# Nanobody design against a Flavobacterium UspA domain-containing protein

Target sequence: MKNVLIPSTLEPDTINAVKIAIQQSKGKKCTLFLVLVEEIPDSYSSTTFLRSMKSEMTASQKKVLEYCRELITISQNCNLKIHYQYGISAPLMRNLIQHLEIELTILSPSYRKDERKIHNQFVQILSNCKCPILHLNSNCEEYNLTTAMYLVKTKPKLQIEDLHELIPDRFDIKIINKTTIINNQNPEDLESLINEAIVKNNINLLIETRKPKKIKLKNENATANENFGLPILSLYEETA

Starting nanobody (VHH): EVQLVESGGGLVQAGGSLRLSCVASGITISDSFMAWYRQPPGNERDWVATISKDGTDYADSVKGRFTVSRDNAKNTLYLQMNSLEPEDTATYYCWDWEENIWGQGTLVTVSS

Modelled complex:
């Protein structure tokens, strides 16, 4: 059984995240957890108030959700659960991800670019979880996730052979190449070389690894996929 | 109708103990993902403890002093609070992930 987490604000690119999850289910049973996070309201809350909060979607959000439900019905093998989470913390969400047996998180561009503090906090929490994260790019209505390039910034702790144990088992991909990003290179030359390798080898997925980080107040780069126009599968570097 | 009802709150001196109960109706809580939260007077609601099929976890401020458990036969979640401190003064809420519901809360006051 495979379970997928999709953080969402019900922007249109949520549809792409659902499509990719359905595609990667490979016709097997799959549950998609569409999670909308909100802060607990400032006022002293009651059970009645909390129960009523989930009913205030915009017309655009309702249309997105309706289409997602249609895609799920057509798939015949996927189930969609919508969850409104009021309040988050790192331990709570880590324990929830484990409890739900989440194998993959899919993060849309609109969520990654969102300015709300709670959404940024949720992304930070997810980055410190062991769950693989698929970062979608802006123009990804249909993905062919078959041929990958491994991007490393320094000496790799994980080799291509080690990555196969970390990749979700429903990803049927070939890792063609490994490219090291060196900080002292001219960024424009490095970008050109990477783009050349992408075209030459028909790369349609980038793979990176990440390490746990303490929560920090300053901005951190989460991913570089907007620089290369490809989705990025971000794998947690602990093998055991 | 799905409900969570907390009880067991009250006034206790520092160093004392209380056990909170959360009785669930309309749902079965065995193996459910559930949590205790607390809201100190004039402050935001904070996570305290979680119980799931995989075990329990606690906020650093209560670790070693609080224990979350459940009785499946009574469909009840518990929070055993020992070595209480004035900083533990709050309204305590139980929460269920599946139905995404809260109880009404039970007030705990710890006097010095």
């Amino acid at each position: 059984m495979k379970n997928v987490l999709i953080p969402s604000t019900l922007e249109p690119d949520t549809i792409n995240a659902v499509k990719i999850a359905i595609q990667q289910s490979k016709g097997k049973k799959c549950t998609l957890f569409l999670v909308l996070v909100e802060e607990i309201p400032d006022s002293y809350s009651s059970t009645t108030f909390l129960r009523s909060m989930k009913s205030e979607m915009t017309a655009s959000q309702k249309k997105v959700l309706e289409y997602c439900r249609e895609l799920i019905t057509i798939s015949q093998n996927c189930n969609l659960k919508i969850h409104y989470q009021y309040g988050i913390s790192a331990p709570l969400m880590r324990n929830l991800i484990q409890h739900l047996e989440i194998e993959l998180t899919i993060l849309s561009p609109s969520y990654r670019k969102d300015e709300r503090k709670i959404h940024n906090q949720f992304v930070q929490i997810l980055s410190n979880c062991k769950c693989p994260i698929l970062h979608l790019n802006s123009n990804c209505e249909e993905y062919n996730l078959t041929t990958a390039m491994y991007l490393v910034k320094t000496k790799p702790k994980l080799q291509i052979e080690d990555l196969h144990e970390l990749i979700p088992d429903r990803f049927d991909i070939k890792i063609i190449n490994k490219t090291t990003i060196i900080n002292n290179q001219n960024p424009e030359d490095l970008e050109s070389l990477i783009n050349e390798a992408i075209v030459k080898n028909n790369i349609n997925l980038l793979i990176e690894t990440r390490k746990p980080k303490k929560i920090k107040l300053k901005n951190e780069n989460a991913t570089a996929n907007e620089n290369f126009g490809l989705p990025i599968l971000s794998l947690y570097e602990e093998t055991a | 109708e799905v409900q969570l009802v907390e009880s067991g709150g009250g006034l206790v001196q520092a160093g004392g103990s209380l056990r909170l109960s959360c009785v669930a109706s309309g749902i079965t809580i065995s193996d459910s993902f559930m949590a205790w939260y607390r809201q100190p007077p004039g402050n935001e609601r904070d996570w305290v403890a979680t119980i799931s099929k995989d075990g329990t976890d606690y906020a650093d401020s209560v670790k070693g002093r609080f224990t979350v458990s459940r009785d499946n036969a009574k469909n009840t979640l518990y929070l055993q609070m020992n070595s209480l401190e004035p900083e533990d003064t709050a309204t305590y809420y139980c929460w269920d992930w599946e139905e995404n519901i809260w109880g009404q809360g039970t007030l705990v006051t710890v006097s010095s």

The site on this UspA domain-containing protein had two main parts. A helix presented P91, L92, R94, N95, L96, Q98, H99 and L100, with E101 in the loop after it, and neighbouring strands presented F33, K81 and H83 to Y86. The binder's CDR1 and CDR2 faced the helix, while CDR3 lay mostly against the strands. Residues are numbered sequentially along each chain, without an antibody numbering scheme.

All structures and effects on binding described here were inferred by computation, and none was measured. Each variant was compared with the template, meaning the best design up to that point.

## CDR3 and CDR1 around the helix

The first variant carried W97D in CDR3. Binder W97 had rested between strands and helix, against target F33, H83, L96 and L100, with a hydrogen bond to H83. The change was predicted to impair binding severely and was dropped. The variant could not be placed reliably on the target, probably because a short, charged side chain could not replace a broad ring in this largely hydrophobic patch.

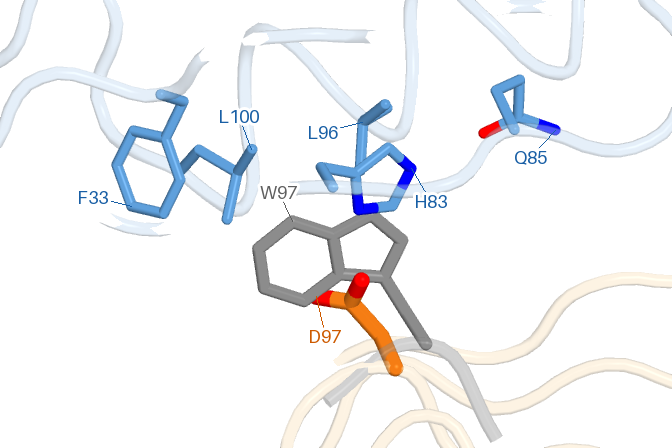
W97D with target F33, H83, Q85, L96 and L100; in close-ups the old side chain is gray, the new one orange and target residues blue. The close-ups each come from a single predicted structure, whose polar contacts are dashed; the text goes by what most predictions agree on, which may be fewer bonds.

D31T changed a CDR1 aspartate that only grazed target H99. It was predicted to be harmless but no help, so the template stayed. Threonine made equally little contact, which suggested that the position was peripheral.

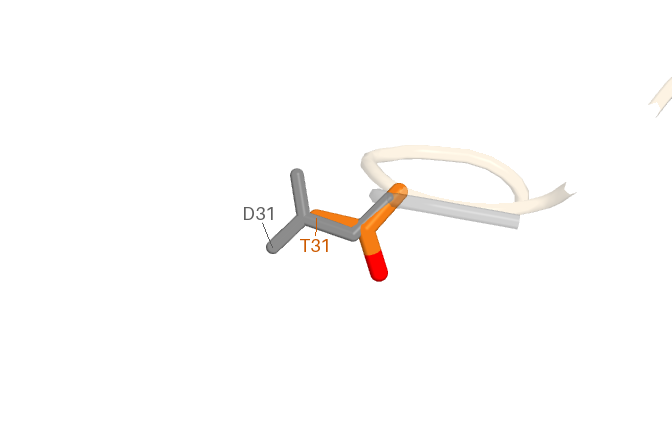
D31T, with no target residue near enough to be drawn.

## CDR2 along the helix

D57N replaced a binder aspartate that formed a salt bridge with target R94 and both touched and hydrogen-bonded to target N95. The modelled interaction got much weaker. Asparagine kept the contacts with N95 but lost the salt bridge. Since the two side chains are nearly the same shape, the negative charge was probably what mattered.

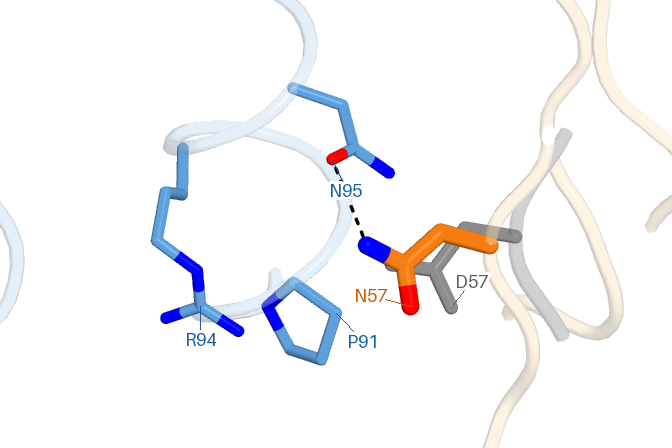
D57N with target P91, R94 and N95.

In S52D, aspartate replaced a binder serine that lay against target H99. By the model, this variant was far less likely to bind, and no dependable complex emerged. A larger, charged group may have been hard to accommodate so close to the helix.

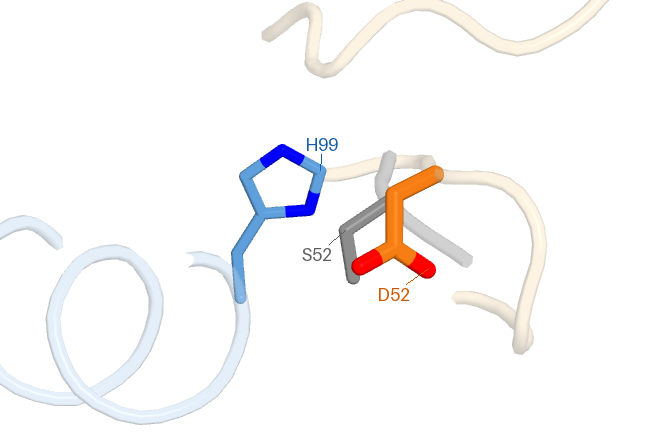
S52D with target H99.

D54Y altered a binder aspartate whose only partner was target Q98. The change was predicted to improve binding, and the variant became the template. Tyrosine spread over target Q98, H99 and E101 and hydrogen-bonded to E101. Elsewhere, binder T50 came against target N95, while binder K53 lost its hydrogen bond to the backbone of target H99. The ring probably covered the end of the helix better, and removing a negative charge near E101 may also have helped.

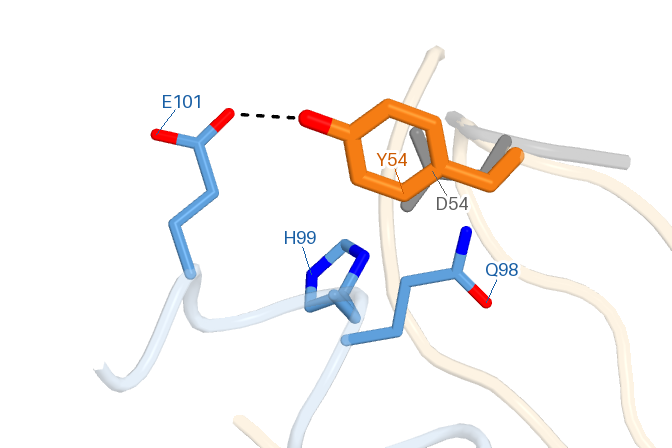
D54Y with target Q98, H99 and E101.

On the D54Y template, D57K reversed the charge of the binder residue paired with target R94 and N95. It was predicted to be very harmful. Lysine still touched N95, but the salt bridge and hydrogen bond were gone, and a new hydrogen bond from binder S52 to N95 did not compensate. Repulsion from R94 plausibly added to the loss.

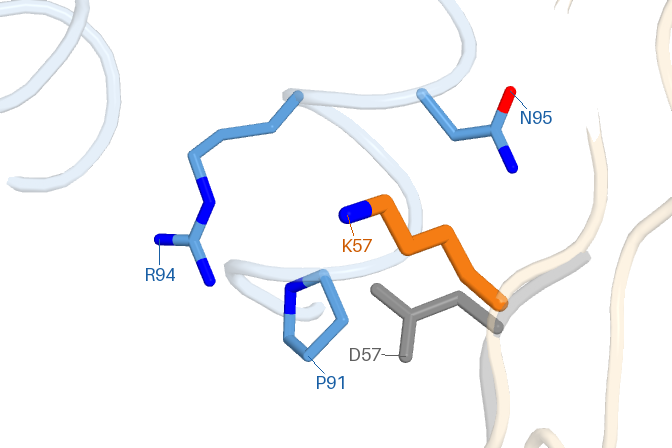
D57K with target P91, R94 and N95.

D57L put a hydrophobic side chain in place of that same partner of target R94 and N95. Predicted binding fell sharply, and the model settled on no trustworthy arrangement. With an amide, a cation and a hydrocarbon all faring poorly, the position appeared to need a negative charge facing R94.

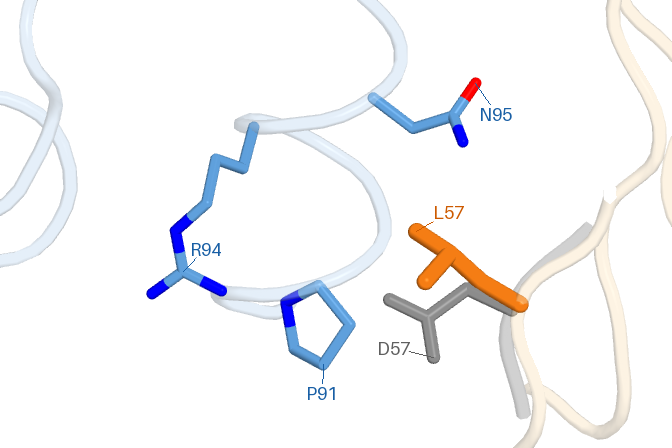
D57L with target P91, R94 and N95.

## CDR3 on the strands

W95Y exchanged the binder tryptophan resting on target Q85 for a smaller aromatic residue. The modelled interaction became much weaker. Tyrosine hydrogen-bonded to target H83, and binder W97 and E98 gained hydrogen bonds to target Q85 and H99, respectively. However, E98 lost its salt bridge with target K81, and binder Y54 no longer lay against target E101. The smaller ring may have let CDR3 rearrange at a cost that the new hydrogen bonds did not repay.

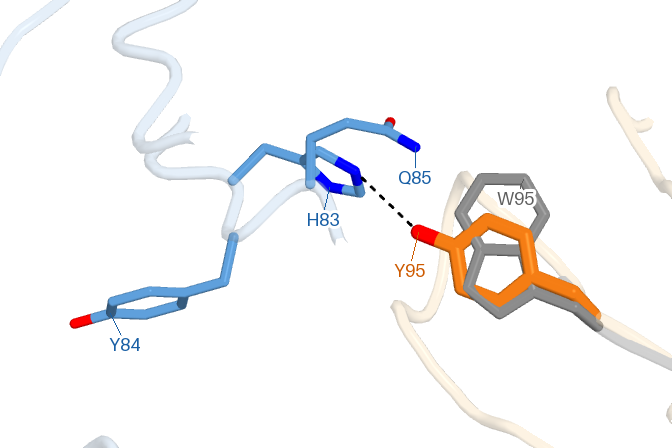
W95Y with target H83, Y84 and Q85.

W95F placed a ring with no hydroxyl where the tryptophan met target Q85. This too was predicted to impair binding greatly. Phenylalanine only brushed target H83, and the same contacts with target K81 and E101 disappeared, although binder E98 hydrogen-bonded to target H99 and binder W102 reached target Y86. The shared losses suggested that tryptophan's bulk helped hold the loop in position.

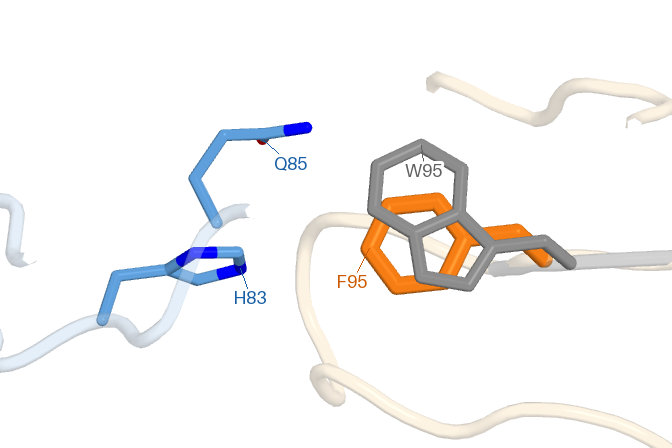
W95F with target H83 and Q85.

## CDR2 at both ends of the helix

T50Y enlarged a binder threonine that touched only target N95. The change was predicted to be helpful, making T50Y/D54Y the template. Tyrosine lay across target P91, L92 and N95, and the binder shifted. Its W95 moved from target Q85 to L92, and its W97 gained a hydrogen bond to Q85. In the framework, R45 left target I40 and W47 left target L92. Covering the hydrophobic start of the helix probably drove the gain, though the ring's effect could not be separated from that of the shift.

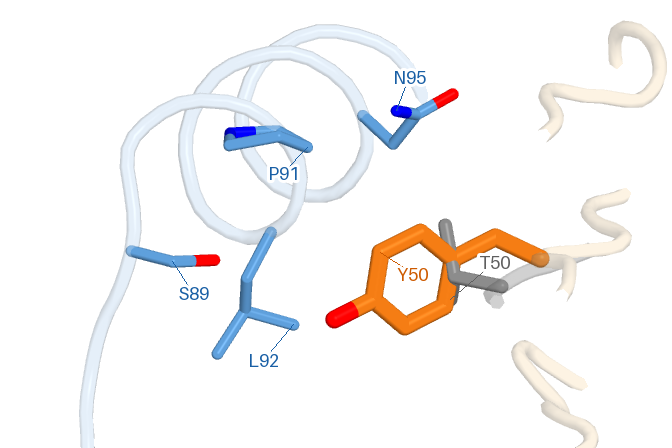
T50Y with target S89, P91, L92 and N95.

S52E introduced glutamate where the binder's serine met target H99. By the model, binding became far less likely, and the variant's placement was uncertain. Both acids had now fared badly here, but whether size or charge was responsible remained open.

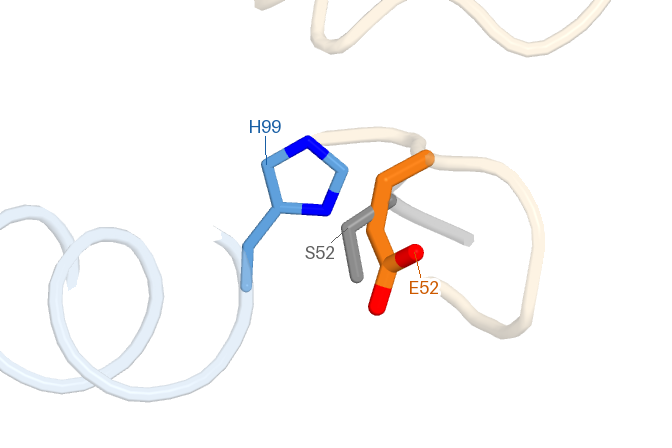
S52E with target H99.

Y54H swapped the binder ring that covered target Q98, H99 and E101 and hydrogen-bonded to E101. The modelled interaction was about as strong as before, and the template kept tyrosine. Histidine preserved those contacts and added a hydrogen bond to the backbone of Q98. Meanwhile, binder W97 lost contact with target F33, and binder N100 lost its hydrogen bond to the backbone of target Y84. Either polar ring seemed to suit the position.

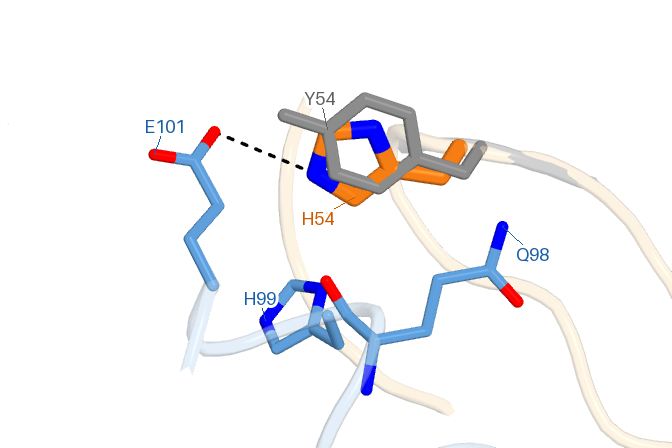
Y54H with target Q98, H99 and E101.

## CDR3 and CDR1 near target L96 and H99

W97N replaced the binder tryptophan that touched target F33, H83, L96 and L100 and now hydrogen-bonded to both H83 and Q85. The change was predicted to be very harmful, and it left no credible bound structure. Because neutral asparagine fared like aspartate, loss of the large ring was a likelier cause than charge alone.

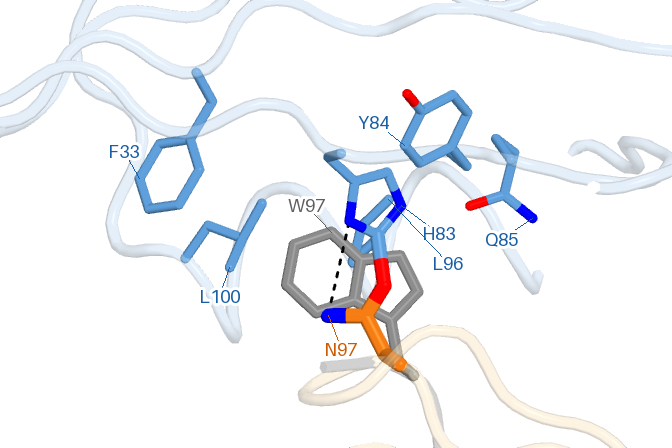
W97N with target F33, H83, Y84, Q85, L96 and L100.

F33R changed the binder's own F33, which sat on target L92, N95, L96 and H99. Predicted binding was severely impaired, and the model could not position the variant with confidence. A flexible, charged arginine was probably a poor match for the two leucines.

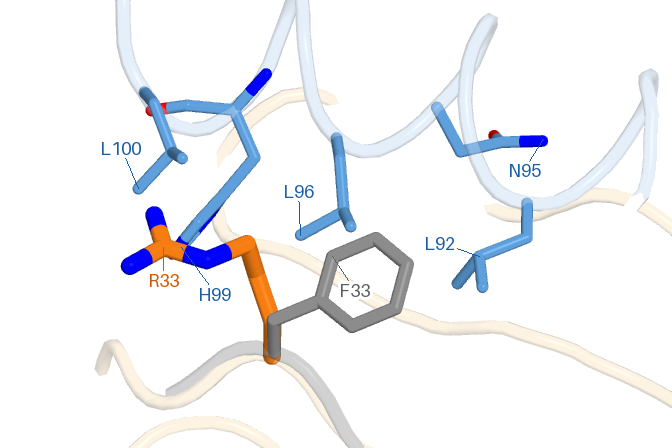
F33R, laid onto the template's pose, with target L92, N95, L96, H99 and L100.

S32M lengthened a CDR1 serine that scarcely reached target H99. It was predicted to leave binding essentially unchanged and was not kept. Methionine also just skimmed H99, so its extra length apparently found little to engage.

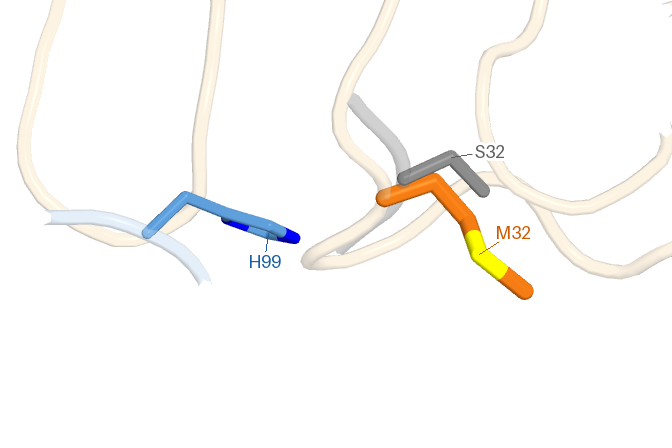
S32M with target H99.

## The whole interface

The best design was T50Y/D54Y, which was predicted to bind far better than the starting nanobody and had a confidently modelled interface.

Final sequence: EVQLVESGGGLVQAGGSLRLSCVASGITISDSFMAWYRQPPGNERDWVAYISKYGTDYADSVKGRFTVSRDNAKNTLYLQMNSLEPEDTATYYCWDWEENIWGQGTLVTVSS

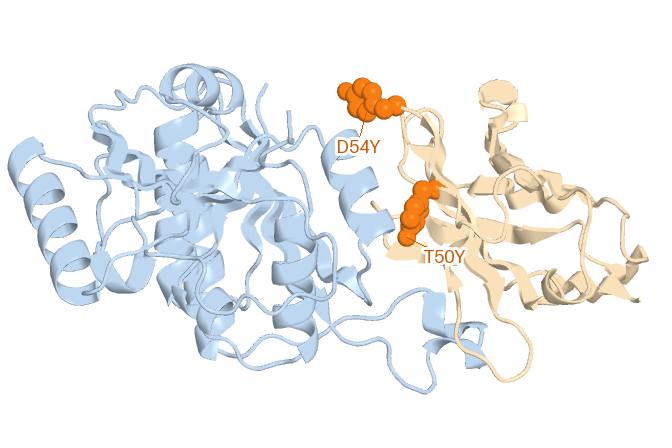
The final complex, with the target pale blue, the binder pale orange and the side chains changed by T50Y/D54Y as orange spheres.

The predictions favored a binder that covered the target's hydrophobic surface with aromatic side chains. Binder F33 sat on the helix leucines, W97 bridged helix and strands, and Y50 covered target P91 and L92. Binder position 95 preferred tryptophan to smaller rings, while position 54 suited a ring able to hydrogen-bond to target E101, either tyrosine or histidine.

Among charged residues, the clearest preference was for binder D57 opposite target R94. Binder K53 and E98 also formed salt bridges, with target E101 and K81 respectively, though neither was varied directly. The predictions argued against removing the charge at binder position 57, replacing the small S52 with an acid, or trading the binder's F33 or W97 for charged or small polar residues. The changes tried at the peripheral positions 31 and 32 made little predicted difference.